The starting design is a nanobody modelled against a bacterial DUF6922 domain-containing protein. Structures and binding changes here are a computational model's predictions, not laboratory observations.

Target: MEFNKNLFWDVQVETLDLEKHARFIIERVVSRGNRQDWQLLKRVYGKERIRDEAVRIRSLDKKTVSFLSVYLGLEKAEFRCCS

Starting nanobody: EVQLVESGGGLVQAGGSLRLSCAASGFDFSSQVFTWYRQAPGKEREWVAAIFSGGSANYADSVKGRFTISRDNSKNTVYLQMNSLKPEDTAVYYCNVIYDFSSGRLVDYWGQGTQVTVSS

In silico complex, binder last:
């Protein structure tokens, strides 16, 4: 079980750090990842860390914000991308 | 062969403390992400905390401020220090290892669990 490496086409994947680049990884998975990528994301970070990072992401599409709003139990206005 | 063995569980009064250990073998310990999960009778397994290879940690809201996850790379051991324990912390606690997929490492090994019982 691993993240789809195609999510990170624009960087050297070997340089990614799960903690240091958490927001970047979270953004790619929620915007472009498949169901398996999402399940792994939840296990790596947990719901609370995903919430803390997701609200700080500057740009998310409407579909992704709607999904995260339901998952995290947050209003869309709580997301930086939408406030 | 990957093995995770939890220990340190037991019976403790509310307000008390316990320290759980997770001894790991069969892989390169220092580069791994470790998590603790717990499962109370009749409930789903709950994510509790994770510790990253660099030593930083994330916690579930329900345990934040009371539990501390740590690691000792020289002993290949992950710890969960549990303070101010409550009856709702009663569960079997499981250690889980998650690898960084970017290196092609294994993902998802589990221990057999250790019972924690908190009496009121």
């Amino acid at each position: 079980m691993e993240f789809n490496k195609n999510l990170f086409w624009d960087v050297q994947v070997e340089t990614l750090d799960l903690e240091k680049h958490a927001r970047f990884i979270i953004e790619r998975v929620v915007s472009r990842g498949n169901r398996q990528d999402w399940q792994l994301l939840k296990r790596v970070y947990g719901k609370e860390r995903i919430r803390d990072e997701a609200v700080r992401i500057r740009s998310l599409d409407k579909k992704t914000v709607s999904f995260l709003s339901v998952y995290l139990g947050l209003e869309k206005a709580e997301f930086r991308c939408c406030s | 062969e990957v093995q995770l063995v939890e220990s340190g569980g037991g019976l403790v009064q509310a307000g008390g403390s316990l320290r759980l250990s997770c001894a790991a073998s069969g892989f390169d310990f220092s580069s791994q992400v470790f998590t603790w999960y717990r499962q109370a009778p009749g409930k789903e397994r709950e994510w509790v905390a994770a510790i990253f290879s660099g030593g930083s940690a994330n916690y579930a809201d329900s345990v934040k401020g009371r539990f501390t996850i740590s690691r000792d790379n020289s002993k290949n051991t992950v710890y969960l220090q549990m303070n101010s324990l409550k009856p709702e912390d009663t569960a079997v606690y499981y250690c889980n290892v998650i690898y960084d997929f970017s290196s092609g490492r294994l993902v998802d090994y589990w221990g057999q669990g250790t019972q924690v019982t908190v009496s009121s």

Numbering is sequential along each chain, and every edit is in the binder. In CDR2, F52 rests against target L18, E19, V44 and Y45, while S56 and N58 hydrogen-bond to target E19 and R49. In CDR3, I98 meets target R43 and V44, and F101 meets target F3 and F8. Binder N96, D108 and framework W47 make polar contacts with target R43, and framework D61 pairs with target R51. Each mutant is compared with the parent sequence, the best design so far.

What does F52Y+S56T+D100L+S102L do?

Result: The mutant is a poorer predicted binder. The model cannot place it reliably, so its contacts are unknown. A hydroxyl added beside target L18 and V44, or branching at the serine bonded to target E19, could be costly, but the four edits cannot be separated.

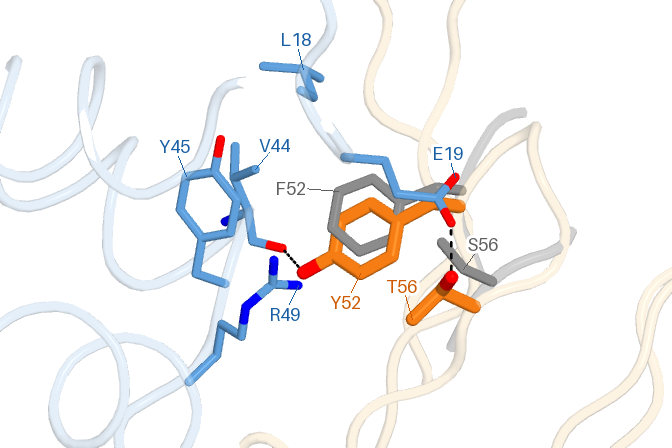
F52Y and S56T near target L18, E19, V44 and Y45, with old side chains gray, new ones orange and target residues blue. These views use one predicted model apiece and draw its polar contacts as dashes; the text follows the consensus of the predictions, so the two can differ.

How does F52L+D108E fare?

Result: This pair gives a poorer predicted binder, with no dependable pose. Leucine keeps position 52 hydrophobic, and glutamate lengthens the acid that formed a salt bridge with target R43. Either change could be responsible.

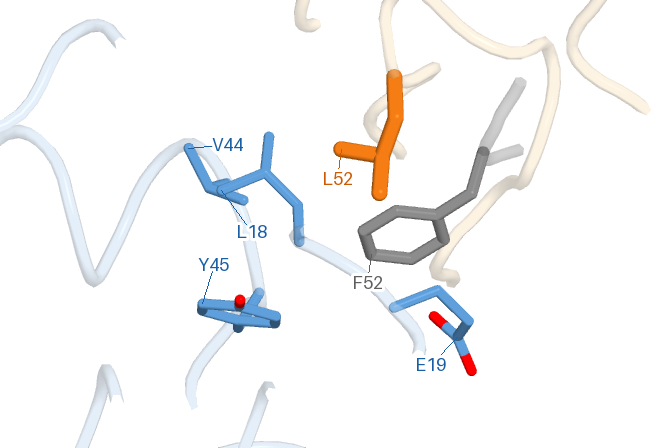
F52L with target L18, E19, V44 and Y45.

What happens with T35Y+F52S?

Result: The mutant is a far poorer predicted binder, and its placement is uncertain. Serine gives up the ring that covered target L18, V44 and Y45, while tyrosine adds bulk in CDR1 where threonine only grazed target R43. Lost hydrophobic burial and crowding are both plausible.

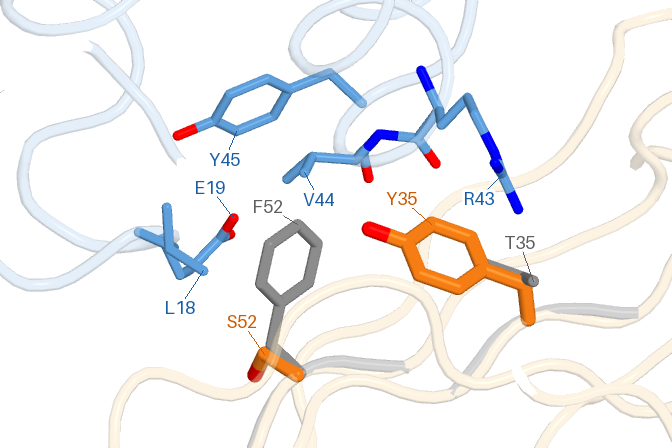
F52S and T35Y laid onto the parent pose, near target L18, R43, V44 and Y45.

What comes of S56Y+N58Y+F101M+D108Q?

Result: A far poorer predicted binder emerges, without a trustworthy pose. The edits replace the partners of target E19, R49 and R43, along with the ring against target F3 and F8. Disturbing so many contacts at once may explain the loss.

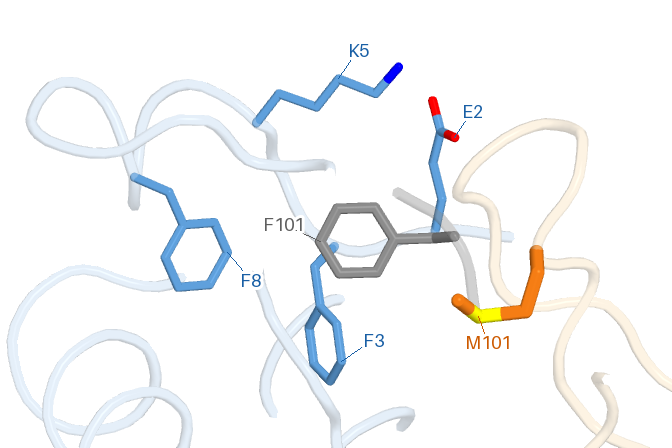
F101M laid onto the parent pose, near target F3 and F8.

How does V33T+G54L compare?

Result: It is a better predicted binder and becomes the parent sequence. In CDR1, T33 brushes target L18 just as valine did. In CDR2, G54 had no lasting contact, whereas L54 lies against target K20. Lysine's hydrocarbon stem can suit a leucine, a possible source of the gain, though neither edit is tested alone.

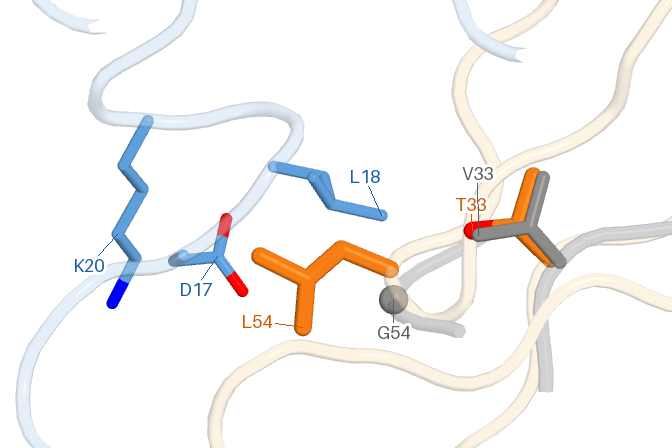
G54L and V33T with target D17, L18 and K20.

What is the effect of N96Q+L106R?

Result: The mutant is a poorer predicted binder. The longer amide at 96 loses the hydrogen bond to target R43. At 106 in CDR3, arginine keeps leucine's contacts with target M1 and E2 but loses target L40. One polar and one hydrophobic contact disappear, and either may matter.

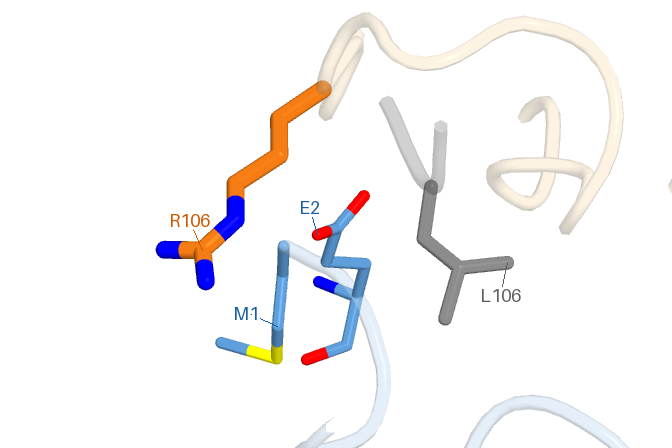
L106R near target M1 and E2, with the old binder laid onto the new pose.

What does F52T+S53V+S56L+D108S do?

Result: These edits make a far poorer predicted binder, which the model cannot position with confidence. Threonine offers target L18 and Y45 less surface than phenylalanine, L56 has no hydroxyl for target E19, and S108 has no charge for target R43. Valine also puts a nonpolar group near target D17. Any of these might contribute.

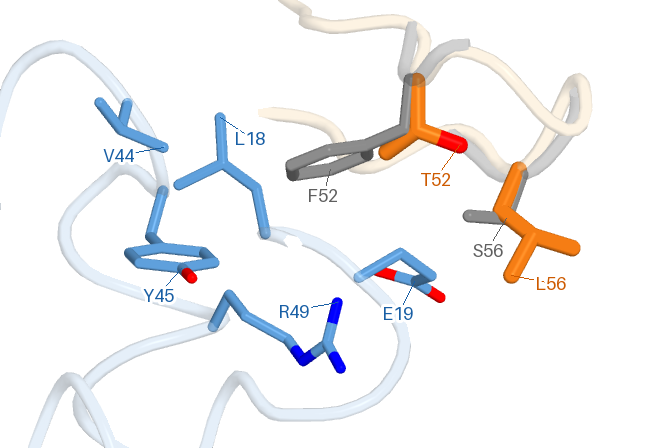
F52T and S56L laid onto the parent pose, near target L18, E19 and Y45.

How does S53A+Y59W+D100E+S102Y fare?

Result: It is a far poorer predicted binder, with an unresolved pose. Binder S53, Y59 and S102 made only glancing contacts, and glutamate retains the negative charge that D100 held near target D17. The old contacts do not explain so large a drop.

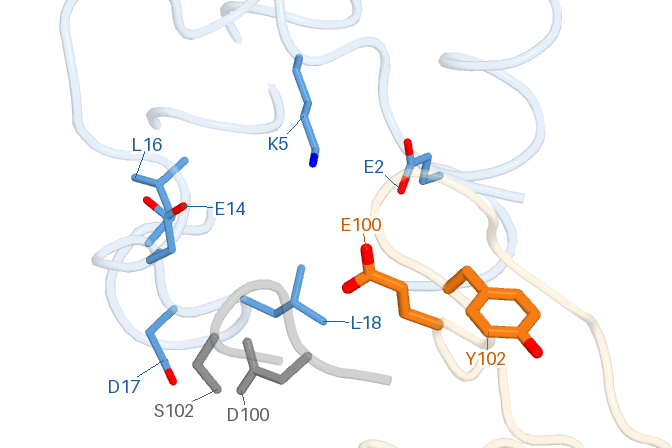
S102Y and D100E laid onto the parent pose, near target E14, L16 and D17.

What happens with F52L alone?

Result: This single edit yields a better predicted binder and is carried forward. Phenylalanine touched target L18, E19 and Y45, while leucine touches E19, V44 and Y45, and the pose shifts. Binder T33 now leans on target L18, framework Y37 reaches target M1, and S53 hydrogen-bonds to target D17. Binder W47 loses its bond to the target R43 backbone and its contacts with target Y45 and G46.

The smaller hydrophobic side chain apparently lets the binder settle differently. The earlier loss with F52L+D108E may therefore reflect D108E or the different parent sequence.

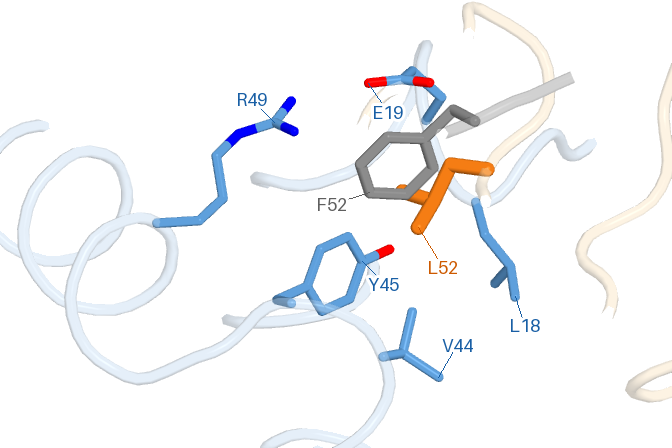
F52L with target L18, E19, V44 and Y45.

What comes of R105Y?

Result: The mutant is a poorer predicted binder. Neither arginine nor tyrosine at this CDR3 position stays in touch with the target, so the contacts offer no explanation.

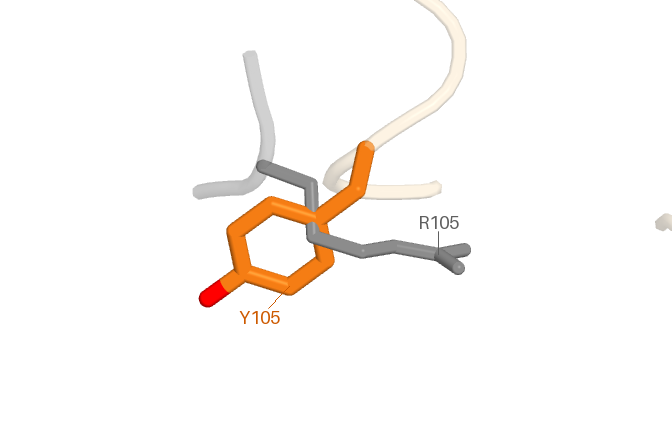
R105Y, with no target residue close enough to be drawn.

How does L52M+S53N+S103E+D108T compare?

Result: A far poorer predicted binder results, and no reliable pose is found. Binder S103 and D108 have no persistent target contacts in the parent sequence. Flexible methionine may fit target V44 and Y45 less well, or asparagine may spoil the bond to target D17, but neither is isolated.

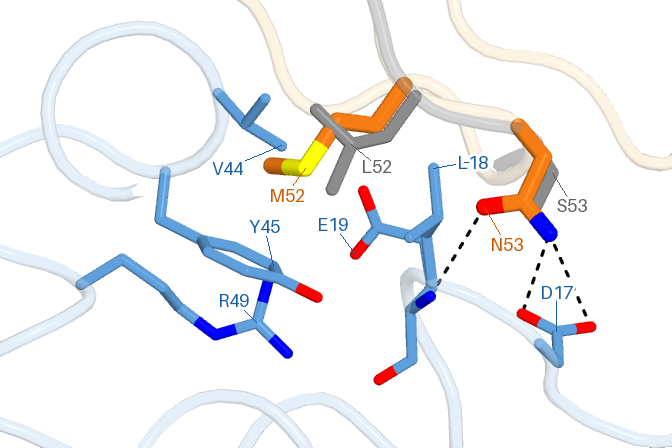
L52M and S53N with target D17, E19, V44 and Y45.

What is the effect of I98V+Y99R+D100Y+S103N?

Result: The mutant is a better predicted binder, and all four CDR3 edits join the parent sequence. D100 had no regular partner, but Y100 nestles among target F3, F8, V13, L16 and L18. Where I98 met target L18 and V44, V98 meets F3, L18 and L40. Y99 lay against target E2, whereas R99 forms backbone-to-backbone hydrogen bonds with target M1 and F3. N103 only skims target K5, and binder F101 gives up target F8 and L16.

An aromatic ring should suit this hydrophobic cluster better than an acid, although the gain belongs to the edits as a set.

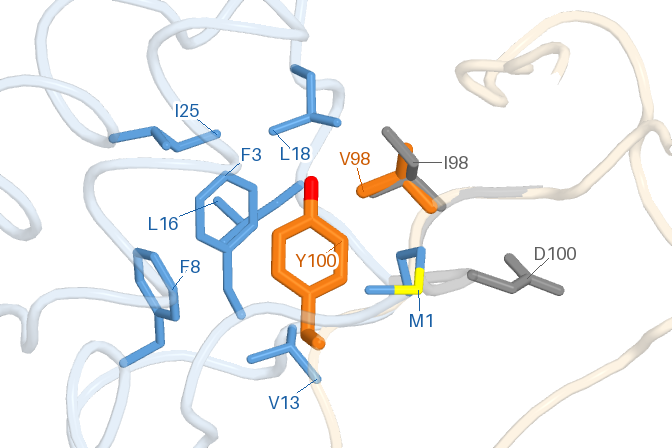
D100Y and I98V near target F3, F8, V13, L16 and L18, with the old binder laid onto the new pose.

What does S56D+N58S do?

Result: It makes a far poorer predicted binder that docks differently. S56 hydrogen-bonded to target E19, while aspartate, which that glutamate might repel, sits against target L18. N58 bonded to the backbone of target K42 and R43 and touched Y45, but the shorter serine bonds to the target V44 backbone instead. Both edits give up polar contacts that may steady CDR2.

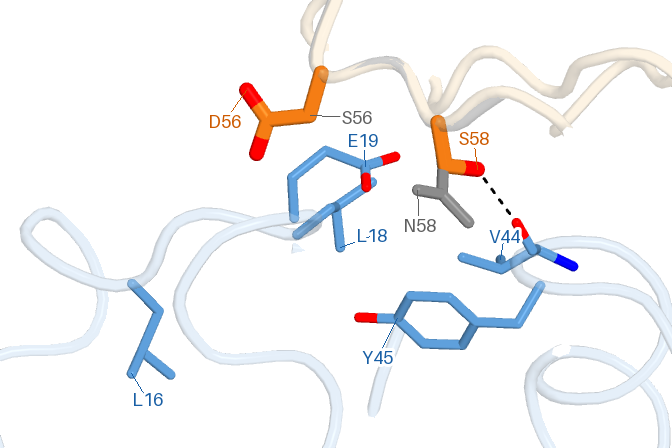
N58S and S56D near target L18, E19, V44 and Y45, with the old binder laid onto the new pose.

How does D108Q fare?

Result: The mutant is a far poorer predicted binder. Aspartate only grazed target M1, and glutamine gains a hydrogen bond to its backbone. However, binder N96 and R99 lose their own bonds to that backbone, and V98 loses target L18. The new bond seems to come at the expense of a more valuable arrangement.

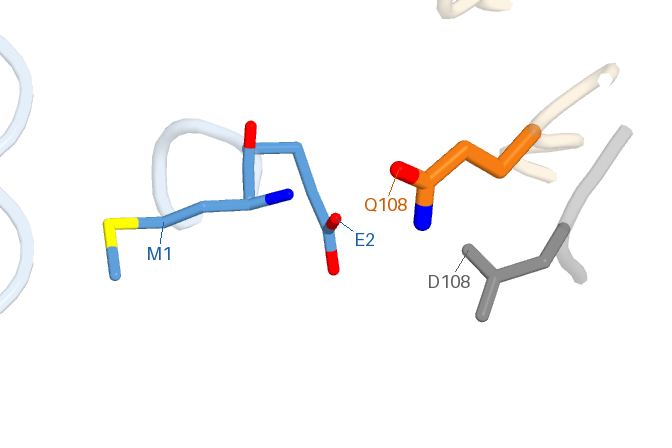
D108Q near target M1 and E2, with the old binder laid onto the new pose.

What happens with V97A?

Result: This too is a far poorer predicted binder. Valine had just a faint contact with target M1, and alanine has none that persists. Binder Y37 and N96 lose target M1, and V98 loses target L18. New contacts from binder L52, S56 and Y100 to target L18, E19 and F3, respectively, do not compensate. Valine may help by supporting the base of CDR3.

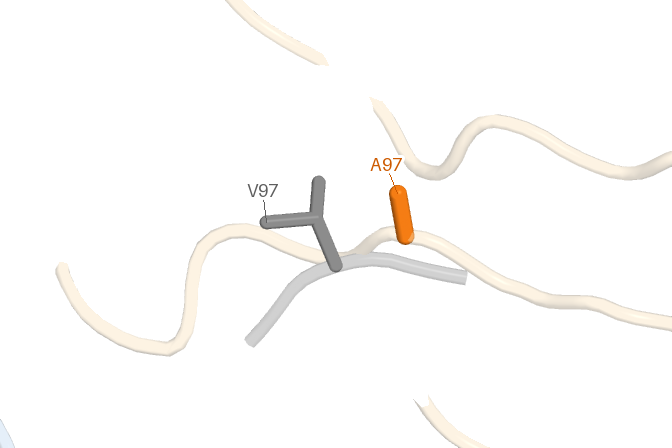
V97A, with no target residue close enough to be drawn.

What comes of L52I+L54R+R99K+F101H?

Result: The combination is a poorer predicted binder and takes a different pose. Position 52 trades target E19, V44 and Y45 for E2 and L18. Position 54 leaves target E19 and K20 and bonds to the L16 backbone. K99 loses the backbone pairing with target M1 and F3, and H101 loses phenylalanine's contacts with target E2 and V13. With the whole binder moved, no single cause stands out.

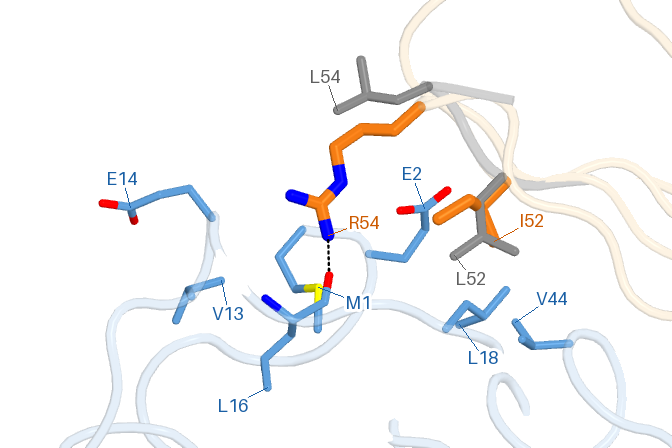
L52I and L54R near target E2, L16 and L18, with the old binder laid onto the new pose.

How does L52F+V98F compare?

Result: It is a far poorer predicted binder, and the pose shifts. F52 gains target L18 but loses V44, while F98 meets target R43 and V44 in place of valine's F3, L18 and L40. Binder W47 returns to target Y45 and G46, and T33 and Y37 lose target L18 and M1. This partly reverses the F52L shift, suggesting that the two rings are too bulky for the parent's pose.

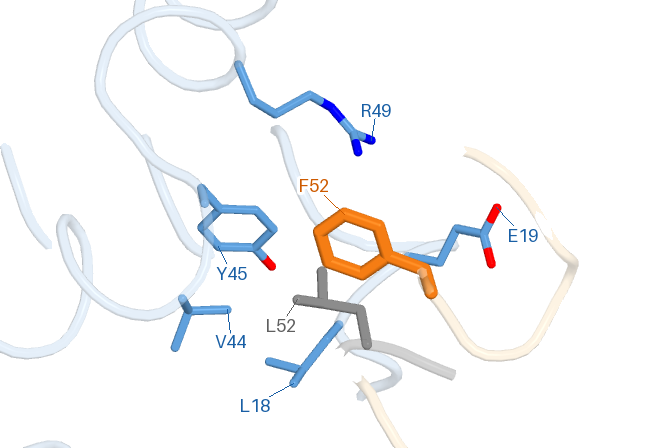
L52F with target L18, E19, V44 and Y45.

What is the effect of S31T+L54G+R99Y+Y100V?

Result: The mutant is a far poorer predicted binder with a different pose. G54 loses target E19 and K20, Y99 loses the backbone pairing with target M1 and F3, and V100 touches target Q36 instead of the hydrophobic cluster. In CDR1, position 31 swaps a light touch on target D17 for one on E2. The loss is consistent with giving up several anchors together.

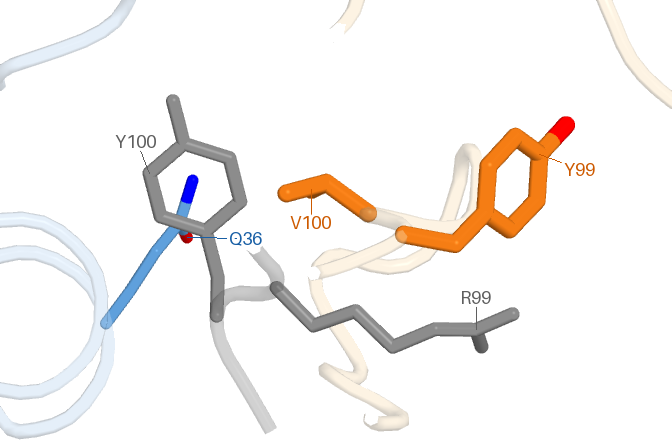
Y100V and R99Y near target Q36, with the old binder laid onto the new pose.

The best design overall carries V33T+F52L+G54L+I98V+Y99R+D100Y+S103N. It is a far better predicted binder than the start, with moderate confidence in its modelled interface.

Final nanobody: EVQLVESGGGLVQAGGSLRLSCAASGFDFSSQTFTWYRQAPGKEREWVAAILSLGSANYADSVKGRFTISRDNSKNTVYLQMNSLKPEDTAVYYCNVVRYFSNGRLVDYWGQGTQVTVSS

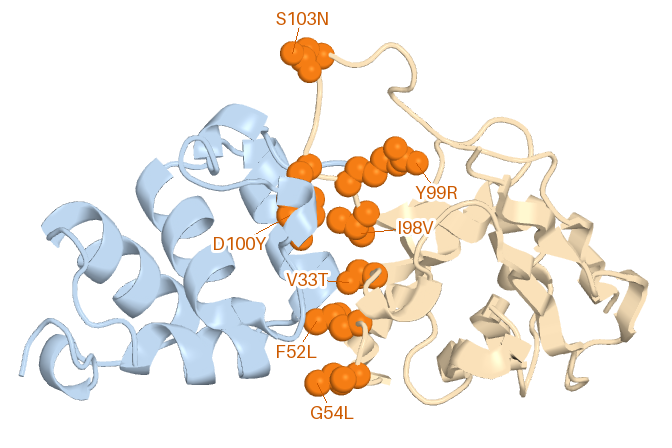
The final complex, with the target pale blue, the binder pale orange and side chains that differ from the start as orange spheres.

For this target, the predictions favor covering the hydrophobic surface around F3, F8, V13, L16 and L18 with an aromatic side chain at binder 100, beside a compact valine at 98. They also favor a CDR3 that holds the backbone of target M1 to F3 through binder N96, R99 and F101, with V97 and D108 retained.

In CDR2, they favor leucine over phenylalanine at 52, against the helical target residues V44 and Y45, and leucine at 54 against target K20. Small polar side chains complete the fit: binder S53 for target D17, S56 for target E19, and N58 for the backbone of target K42 and R43. Among the retained edits, only F52L is shown to help on its own.

The predictions argue against rings at both 52 and 98, small polar residues at 52, and an acid facing target E19, though this evidence comes from combined edits. Single edits warn against alanine at 97, glutamine at 108 and tyrosine at 105, where little direct contact does not mean freedom to change.